The target was a nucleotidyltransferase from Haloarculaceae.

Target sequence: MSQEDRSEALIEVLEELEQSDIGFVLVGGYAISQFEARFSTDLDRLGCRQTKAEWSFDYLRTHSSPTTISGGTQSTTARAADGEVLVAAKLHSGRKTDLADVLAAIPSINLDMVETHLHRGDADALRDQLSEAQTFIEEGGLDHRFKSMFGQSSASAEDIETLLEFLKRQQE

Starting nanobody, numbered sequentially along the chain: QVQLQESGGGLVQAGGSLRLSCAVSGITVSTAVLYWYRQAPGKQRELVAIILINGSPSYADSAKGRFTISRDNTKNTVYLQMDNLKPEDTAVYYCNALKRGVRYWGQGTQVTVSS

Computed backbone of the complex, before any changes:
């Protein structure tokens, strides 16, 4: 299935959701580029079981932006959660692919805003997740994962250091 | 007591090369993240390169392709090989180690690149 075909399929799904009276927010900018948008069947929140963090639907909609999805001659607009909310959720999850996405996002996000979305749920559990992420970066594991996911290009030293300093600050 | 001591700076013509050394004591370089920073007169200190615990290097855009960070675990020393130097590379170069959330700084070594 071509990139254009996947965009058109996404647009059709979004238009069907508009007709369903179910409010939705797109969560996952990577999914749009692959046309595998993920719609939560949990209509009322995004959450992390490990840290007990929650972002309600109302919260996600408040911290979202109109996003145009284009495919061939079709386009539509949907609200997508702000990248800073997604980064906060990915830091809670601590999965290696999520951490690589966070590193890739560093040049384009506002870390002060990430901080406003980050501190929720069990504070000790969050600190443990951030500590593990910091160790994974320092040991070189994230650089290895990043190259694997993004085609041999390393993140810049500045982006790595920016993320490390941010993680350290959030644990203080 | 942790100490970092840089050496190898000096005056060099544009297009030339220098190798900086950072001798480390009090911590084992293979257990820390090691950095090179530089600071030109009147400017903020800027990151040049990182070597992660597993030995993977990463570079600032200004250093990419010209500078190489490396580590010799038997000498407990970190290096910065600087090739094709430009006058814009003129700065005091600092070594830094990060271990267990604590940063340790060297005193710096002057690099001057003449046109």
């Amino acid at each position: 299935m071509s990139q254009e075909d996947r965009s058109e399929a996404l647009i059709e799904v979004l238009e069907e959701l508009e007709q369903s009276d179910i409010g939705f927010v797109l969560v996952g900018g990577y999914a749009i580029s692959q046309f595998e948008a993920r719609f939560s069947t949990d209509l009322d929140r995004l959450g992390c079981r490990q840290t007990k963090a929650e972002w309600s639907f109302d919260y996600l909609r408040t911290h979202s932006s109109p996003t145009t999805i284009s495919g061939g001659t079709q386009s539509t607009t949907a609200r997508a959660a702000d990248g800073e909310v997604l980064v906060a959720a990915k830091l809670h999850s601590g999965r290696k692919t999520d951490l690589a996405d966070v590193l890739a996002a560093i040049p384009s996000i506002n870390l002060d805003m990430v901080e406003t979305h980050l501190h929720r749920g069990d504070a000790d559990a969050l600190r443990d997740q951030l500590s593990e992420a910091q160790t994974f970066i320092e040991e070189g594991g994230l650089d290895h994962r990043f190259k694997s996911m993004f085609g041999q290009s390393s993140a810049s030293a500045e982006d790595i250091e920016t993320l490390l300093e941010f993680l350290k600050r959030q644990q203080e | 007591q942790v100490q970092l001591q840089e050496s190898g700076g000096g005056l060099v013509q544009a297009g030339g090369s220098l190798r900086l050394s950072c001798a480390v004591s009090g911590i084992t370089v293979s257990t820390a993240v090691l950095y090179w920073y530089r600071q030109a007169p009147g400017k903020q200190r800027e990151l040049v390169a990182i070597i992660l615990i597993n030995g993977s290097p990463s570079y600032a855009d200004s250093a990419k392709g010209r500078f190489t960070i490396s580590r010799d675990n038997t000498k407990n020393t970190v290096y910065l090989q600087m090739d094709n130097l430009k006058p814009e590379d003129t700065a005091v170069y600092y070594c830094n180690a990060l271990k267990r959330g604590v940063r340790y700084w060297g005193q710096g070594t002057q690099v001057t690149v003449s046109s």

All structures and changes in binding described here were predicted by computation, and none was checked by measurement.

Relative to the working design, at first the starting nanobody, R103N was predicted to strongly disfavor complex formation. The binder's Arg103, in CDR3, had formed salt bridges with the target's Glu161 and Glu165, and the mutant could not be placed reliably on the target. Asparagine, short and neutral, presumably could not replace that pairing of charges.

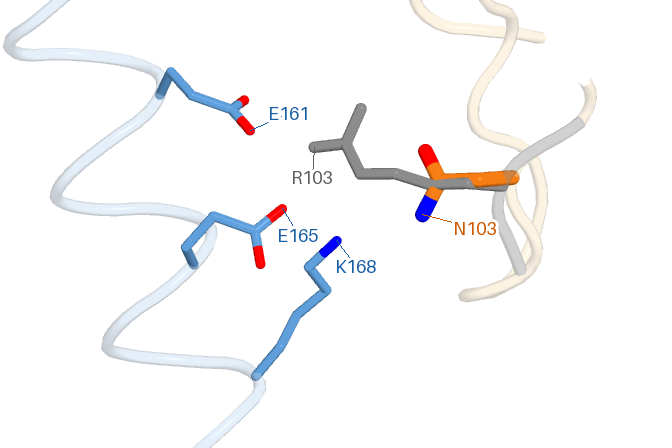
R103N beside the target's Glu161, Glu165 and Lys168, with the old side chain in gray, the new one in orange and target residues in blue. Here and below, any dashes link polar atoms that lie close in one sampled model; the text goes by what most predictions agree on, which may be fewer bonds.

The modelled interface of N54H was far worse than that of the working design. Asn54, in CDR2, had rested against the target's Glu139 and Gly140, hydrogen bonding to the Glu139 backbone through both its own backbone and its side chain. Histidine gave no dependable binding geometry, perhaps because its ring fitted poorly so close to the target's main chain.

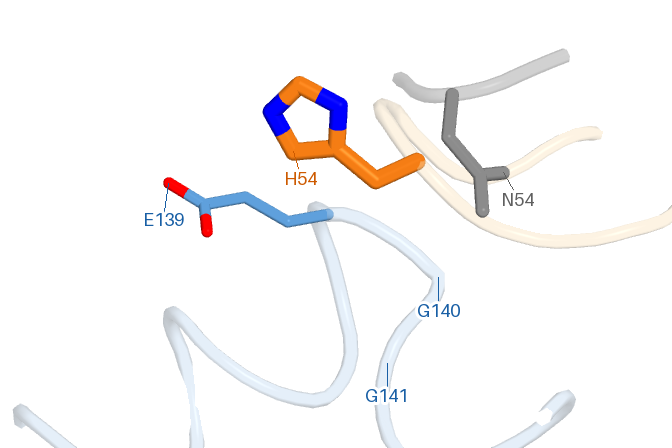
N54H, laid onto the earlier design's pose, with the target's Glu139, Gly140 and Gly141.

For the binder carrying Y35N, predicted association was heavily disfavored. Tyr35, in CDR1, had both lain against the target's Glu161 and hydrogen bonded to it, whereas the mutant's placement was uncertain. Asparagine can also donate a hydrogen bond, but it probably lacked the reach and broad surface of tyrosine.

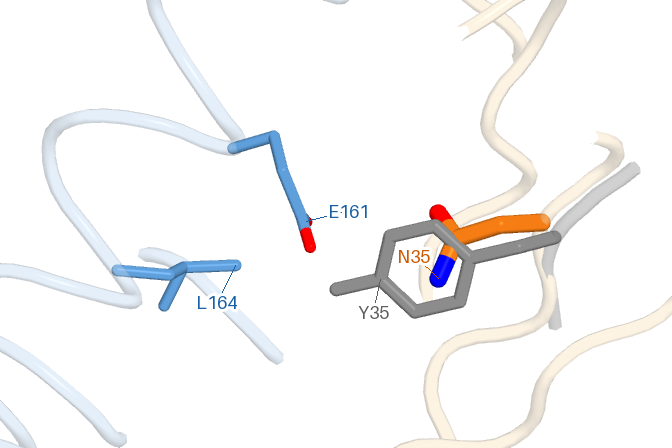
Y35N with the target's Glu161 and Leu164.

V33K appeared to impair modelled binding severely. Val33, in CDR1, had packed against the target's Glu138, and with lysine no convincing complex emerged. A positive charge beside a glutamate might have seemed attractive, but the site may have needed a compact, nonpolar side chain.

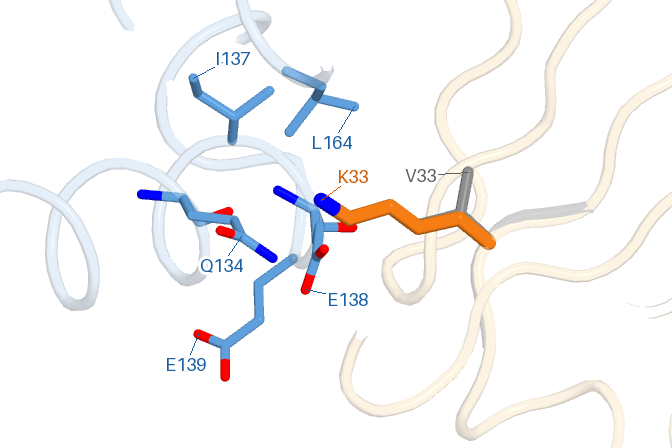
V33K, laid onto the earlier design's pose, with the target's Gln134, Ile137, Glu138, Glu139 and Leu164.

Compared with the working design, N54K was predicted to make complex formation much less favorable. The close fit of Asn54 against the target's Glu139 and Gly140 gave way to an ill-defined arrangement. Lysine offered a charge complementary to Glu139, but its long chain was probably a poor substitute for a short amide next to the backbone.

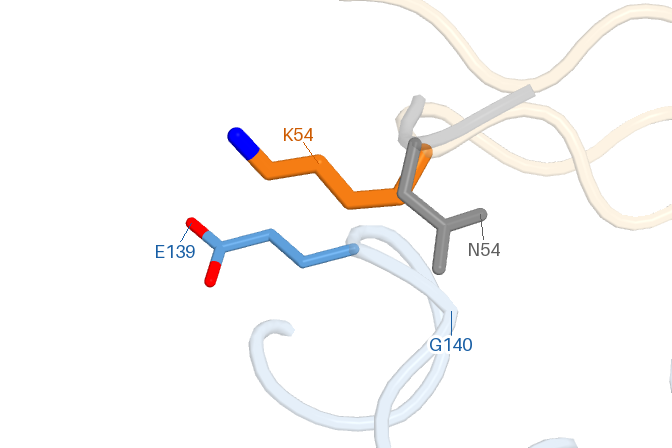
N54K with the target's Glu139 and Gly140.

The computed interface of I50V fell far below that of the working design. Ile50, in CDR2, had made nonpolar contact with the target's Ala157 and Ile160, and the mutant had no trustworthy position on the target. Valine is only one carbon smaller, which suggested that this patch was sensitive to how fully it was filled.

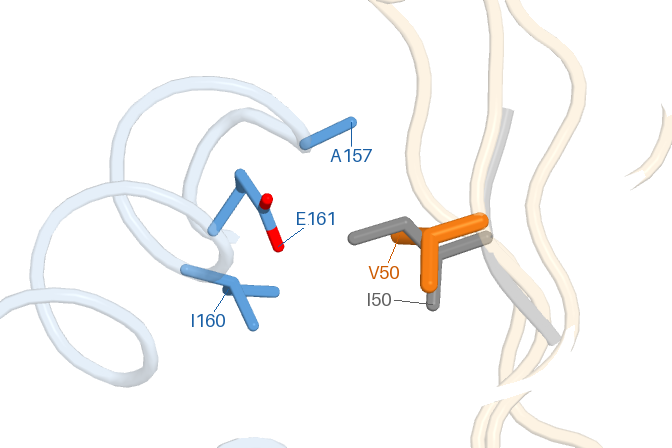
I50V with the target's Ala157, Ile160 and Glu161.

With P57A, association was predicted to be less favorable than for the working design. Neither proline nor alanine at this CDR2 position touched the target consistently, so the contacts did not explain the loss. Proline restricts the backbone and may have helped to hold the neighboring binding residues in place.

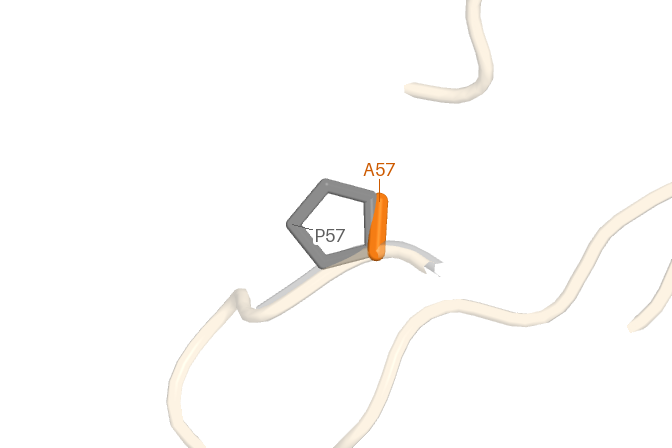
P57A, with no target residue close enough to be drawn.

I50N appeared to weaken predicted binding greatly. It put a polar amide where Ile50 had met the target's Ala157 and Ile160, and no reliable complex was obtained. Together with the valine result, this suggested a need for both the size and the nonpolar character of isoleucine.

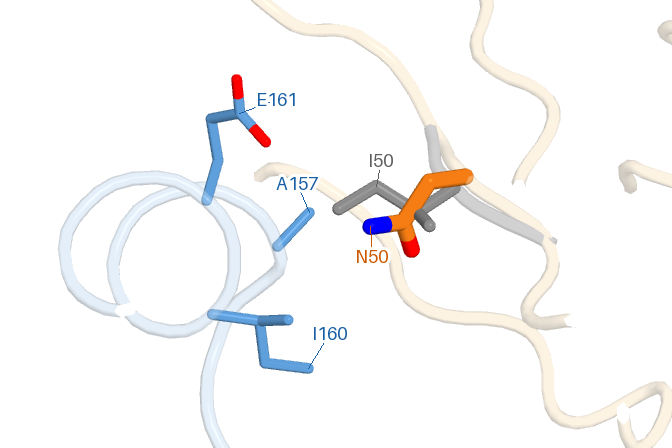
I50N, laid onto the earlier design's pose, with the target's Ala157, Ile160 and Glu161.

Relative to the working design, N54V strongly disfavored complex formation in the predictions, and the binder's placement became uncertain. Valine is close to asparagine in size, but it branches near the backbone and cannot hydrogen bond through its side chain. Compactness alone therefore seemed insufficient beside the target's Glu139 and Gly140.

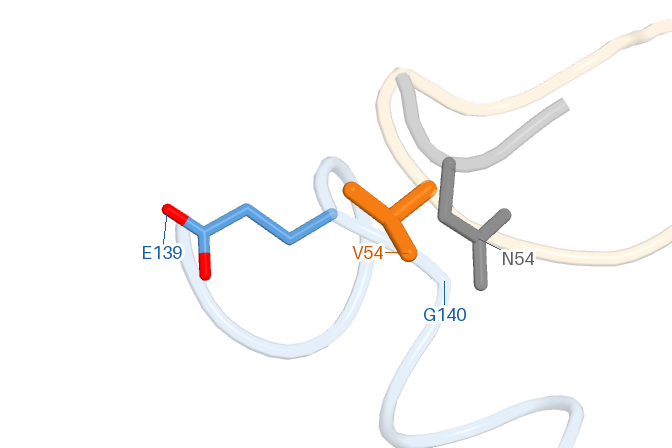
N54V, laid onto the earlier design's pose, with the target's Glu139 and Gly140.

The predicted interface of S58D was much poorer than that of the working design. Ser58, in CDR2, had hydrogen bonded to the backbone of the target's Ala155 and Ala157 and lain against Ala157, while the mutant found no well-defined pose. Aspartate cannot normally donate a hydrogen bond as the serine hydroxyl does, and it brought a negative charge toward an already acidic surface, either of which could have mattered.

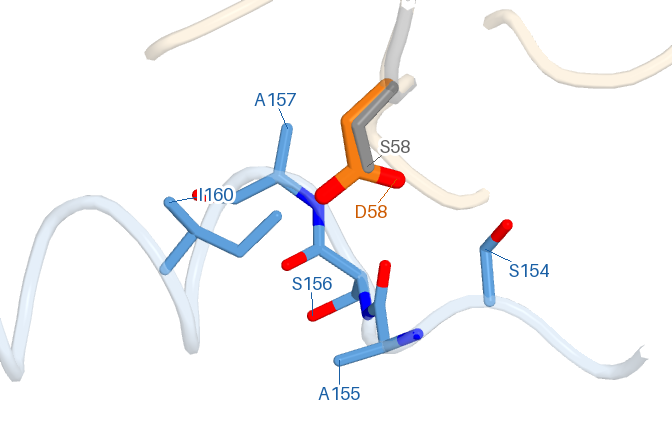
S58D, laid onto the earlier design's pose, with the target's Ser154, Ala155, Ser156, Ala157 and Ile160.

For the binder carrying G101N, predicted association was favored over the working design. Gly101, in CDR3, had offered only a backbone hydrogen bond to the target's Lys168. Asn101 gave up that bond but packed against Lys168 and hydrogen bonded to the target's Gln134. The added side chain probably helped by engaging two target residues where glycine had reached one. This mutant became the working design.

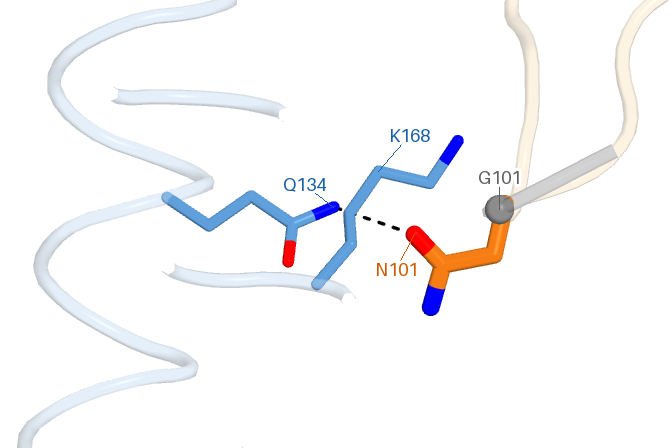
G101N with the target's Gln134 and Lys168.

N54R, made with Asn101 in place, appeared to damage modelled binding badly. In this working design, Asn54 still lay against the target's Glu139 and Gly140 and kept its backbone-to-backbone hydrogen bond with Glu139, although the side-chain bond was not evident. Arginine left the complex poorly defined, suggesting, as lysine had, that a positive charge could not make up for a poor fit.

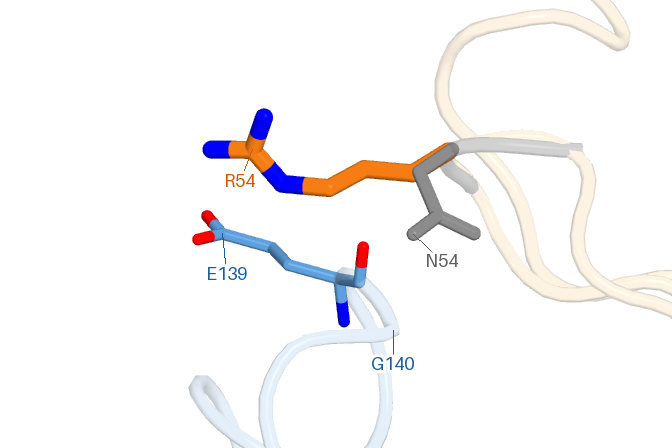
N54R, laid onto the earlier design's pose, with the target's Glu139 and Gly140.

Compared with the working design carrying Asn101, N54H was predicted to hinder complex formation severely. Once again, histidine yielded no credible arrangement in place of the Asn54 contacts with the target's Glu139 and Gly140. Four different replacements had now fared badly, so the particular shape and polarity of asparagine, or the backbone conformations it allows, probably mattered.

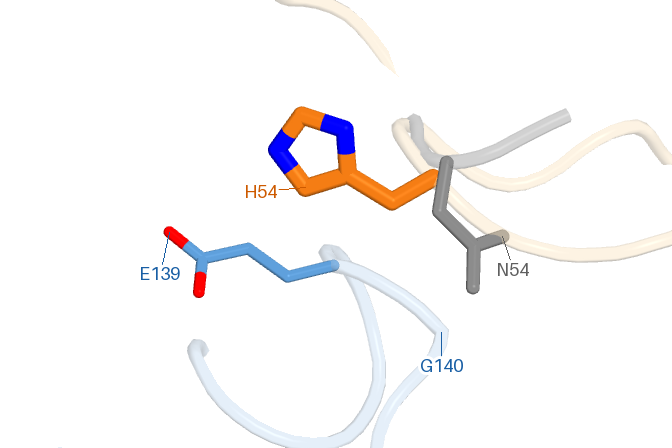
N54H with the target's Glu139 and Gly140.

The modelled interface of P57L was worse than that of the working design. Pro57 only grazed the target's Ser154, and leucine did the same, so the contacts again offered no explanation. That both a small and a large replacement lost ground was consistent with a role for proline in shaping CDR2.

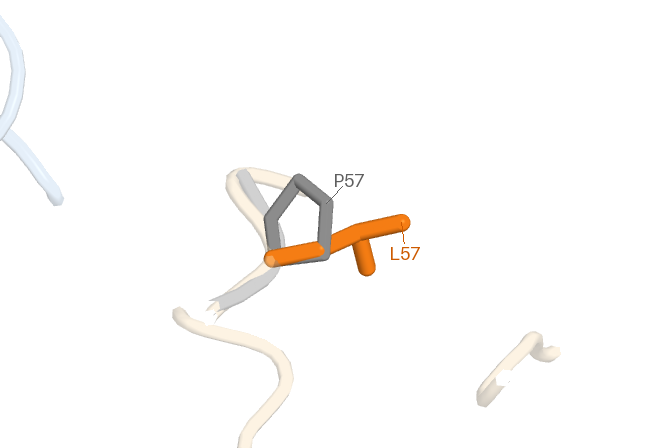
P57L, with no target residue near enough to be shown.

With L52W, association was predicted to be more favorable than for the working design. Leu52, in CDR2, had packed against the target's Glu138 and Gly140. Trp52 kept both contacts and extended to the target's Ile137 and Ile160, while the binder's Ile50 lost its own contact with Ile160. The broad indole ring probably covered more nonpolar surface, bridging two helical stretches of the target. The substitution was carried forward alongside G101N.

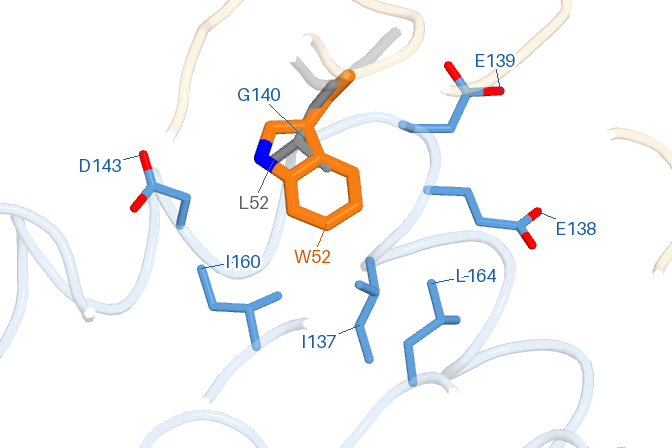
L52W with the target's Ile137, Glu138, Glu139, Gly140, Asp143, Ile160 and Leu164.

W52V appeared to impair predicted binding greatly. Of the four target residues that Trp52 had covered, valine reached only Gly140, losing Ile137, Glu138 and Ile160. The binder's Ile50 regained its contact with Ile160, but that did not compensate. Across valine, leucine and tryptophan, the results pointed to a site that rewarded a large hydrophobic side chain.

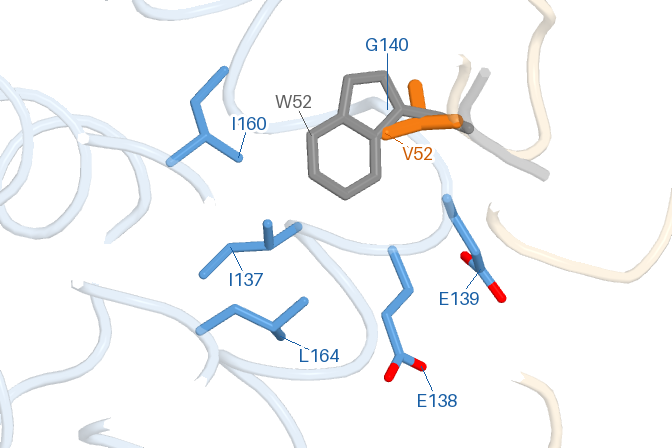
W52V with the target's Ile137, Glu138, Glu139, Gly140, Ile160 and Leu164.

Relative to the working design, L98R seemed to leave predicted complex formation about unchanged. Leu98, in CDR3, had only brushed the target's Glu138, Leu164 and Lys168. Arg98 formed salt bridges with Glu138, Glu161 and Glu165 and packed against Leu164, which the binder's Trp52 now touched as well. However, Arg98 also sat near the like charge of Lys168, while the binder's Arg103 no longer did. The cost of stripping water from charged groups may have offset the new salt bridges, two of which involved glutamates that Arg103 had already engaged. The substitution was not kept.

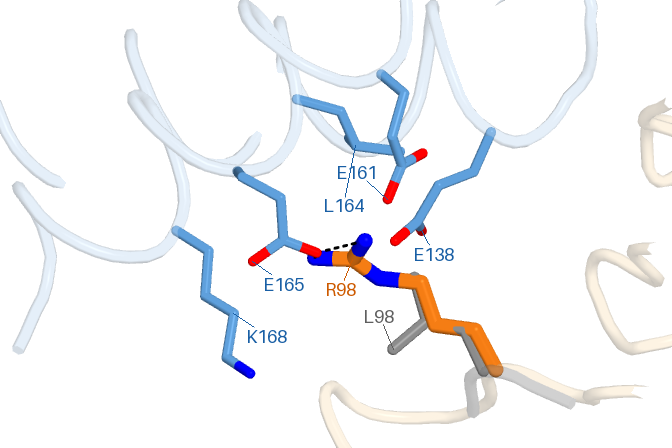
L98R with the target's Glu138, Glu161, Leu164, Glu165 and Lys168.

The computed interface of I53Y was far worse than that of the working design. Ile53, in CDR2, had packed against the target's Glu138 and shared a backbone-to-backbone hydrogen bond with it. Tyr53 kept both, added another hydrogen bond to Glu138 and also lay against Glu139. These contacts did not account for the decline, and they showed that extra interactions need not mean better predicted binding.

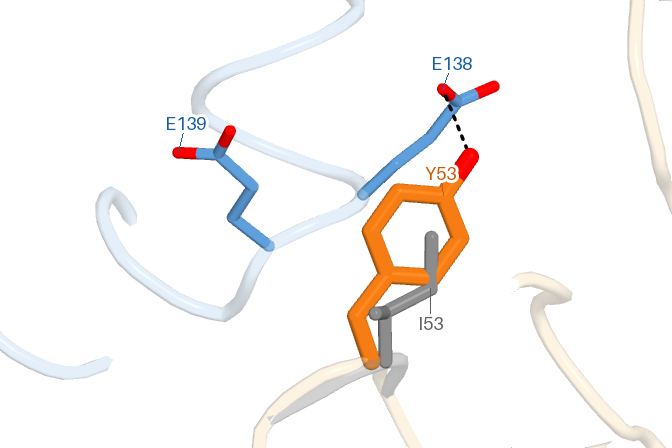
I53Y with the target's Glu138 and Glu139.

The best design overall carried G101N and L52W. It was predicted to bind far better than the starting nanobody, and its interface was modelled with confidence.

Final sequence: QVQLQESGGGLVQAGGSLRLSCAVSGITVSTAVLYWYRQAPGKQRELVAIIWINGSPSYADSAKGRFTISRDNTKNTVYLQMDNLKPEDTAVYYCNALKRNVRYWGQGTQVTVSS

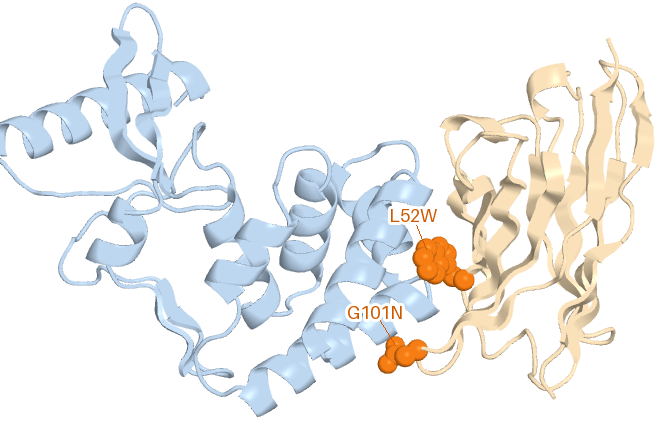
The whole final complex, with the target in pale blue, the binder in pale orange and the side chains that differ from the start as orange spheres.

Taken together, the predictions favored a binder that covered the nonpolar patch on this acidic, largely helical surface while keeping a few well-placed polar contacts. At binder position 52 they favored a large aromatic side chain spanning the target's Ile137, Glu138, Gly140 and Ile160, supported by Ile50 against Ala157 and Val33 against Glu138. At position 101 they preferred asparagine, which reached the target's Gln134, to glycine. The target's Glu161 was well served by the long hydrogen bond donor Tyr35 and by the positive charge of Arg103, which also paired with Glu165.

Backbone hydrogen bonds from the binder's Ile53, Asn54 and Tyr59 to the target's Glu138, Glu139 and Ala157, respectively, persisted in the final model. Around them, the predictions favored keeping isoleucine at 53, the short amide at 54, proline at 57 and the small, neutral serine at 58. They argued against smaller or polar side chains at 50, a small one at 52, shortening Tyr35 or Arg103, and an acid at 58. Nor did they support adding positive charge merely because glutamates were nearby, since it was heavily penalized at 33 and 54 and brought no clear gain at 98.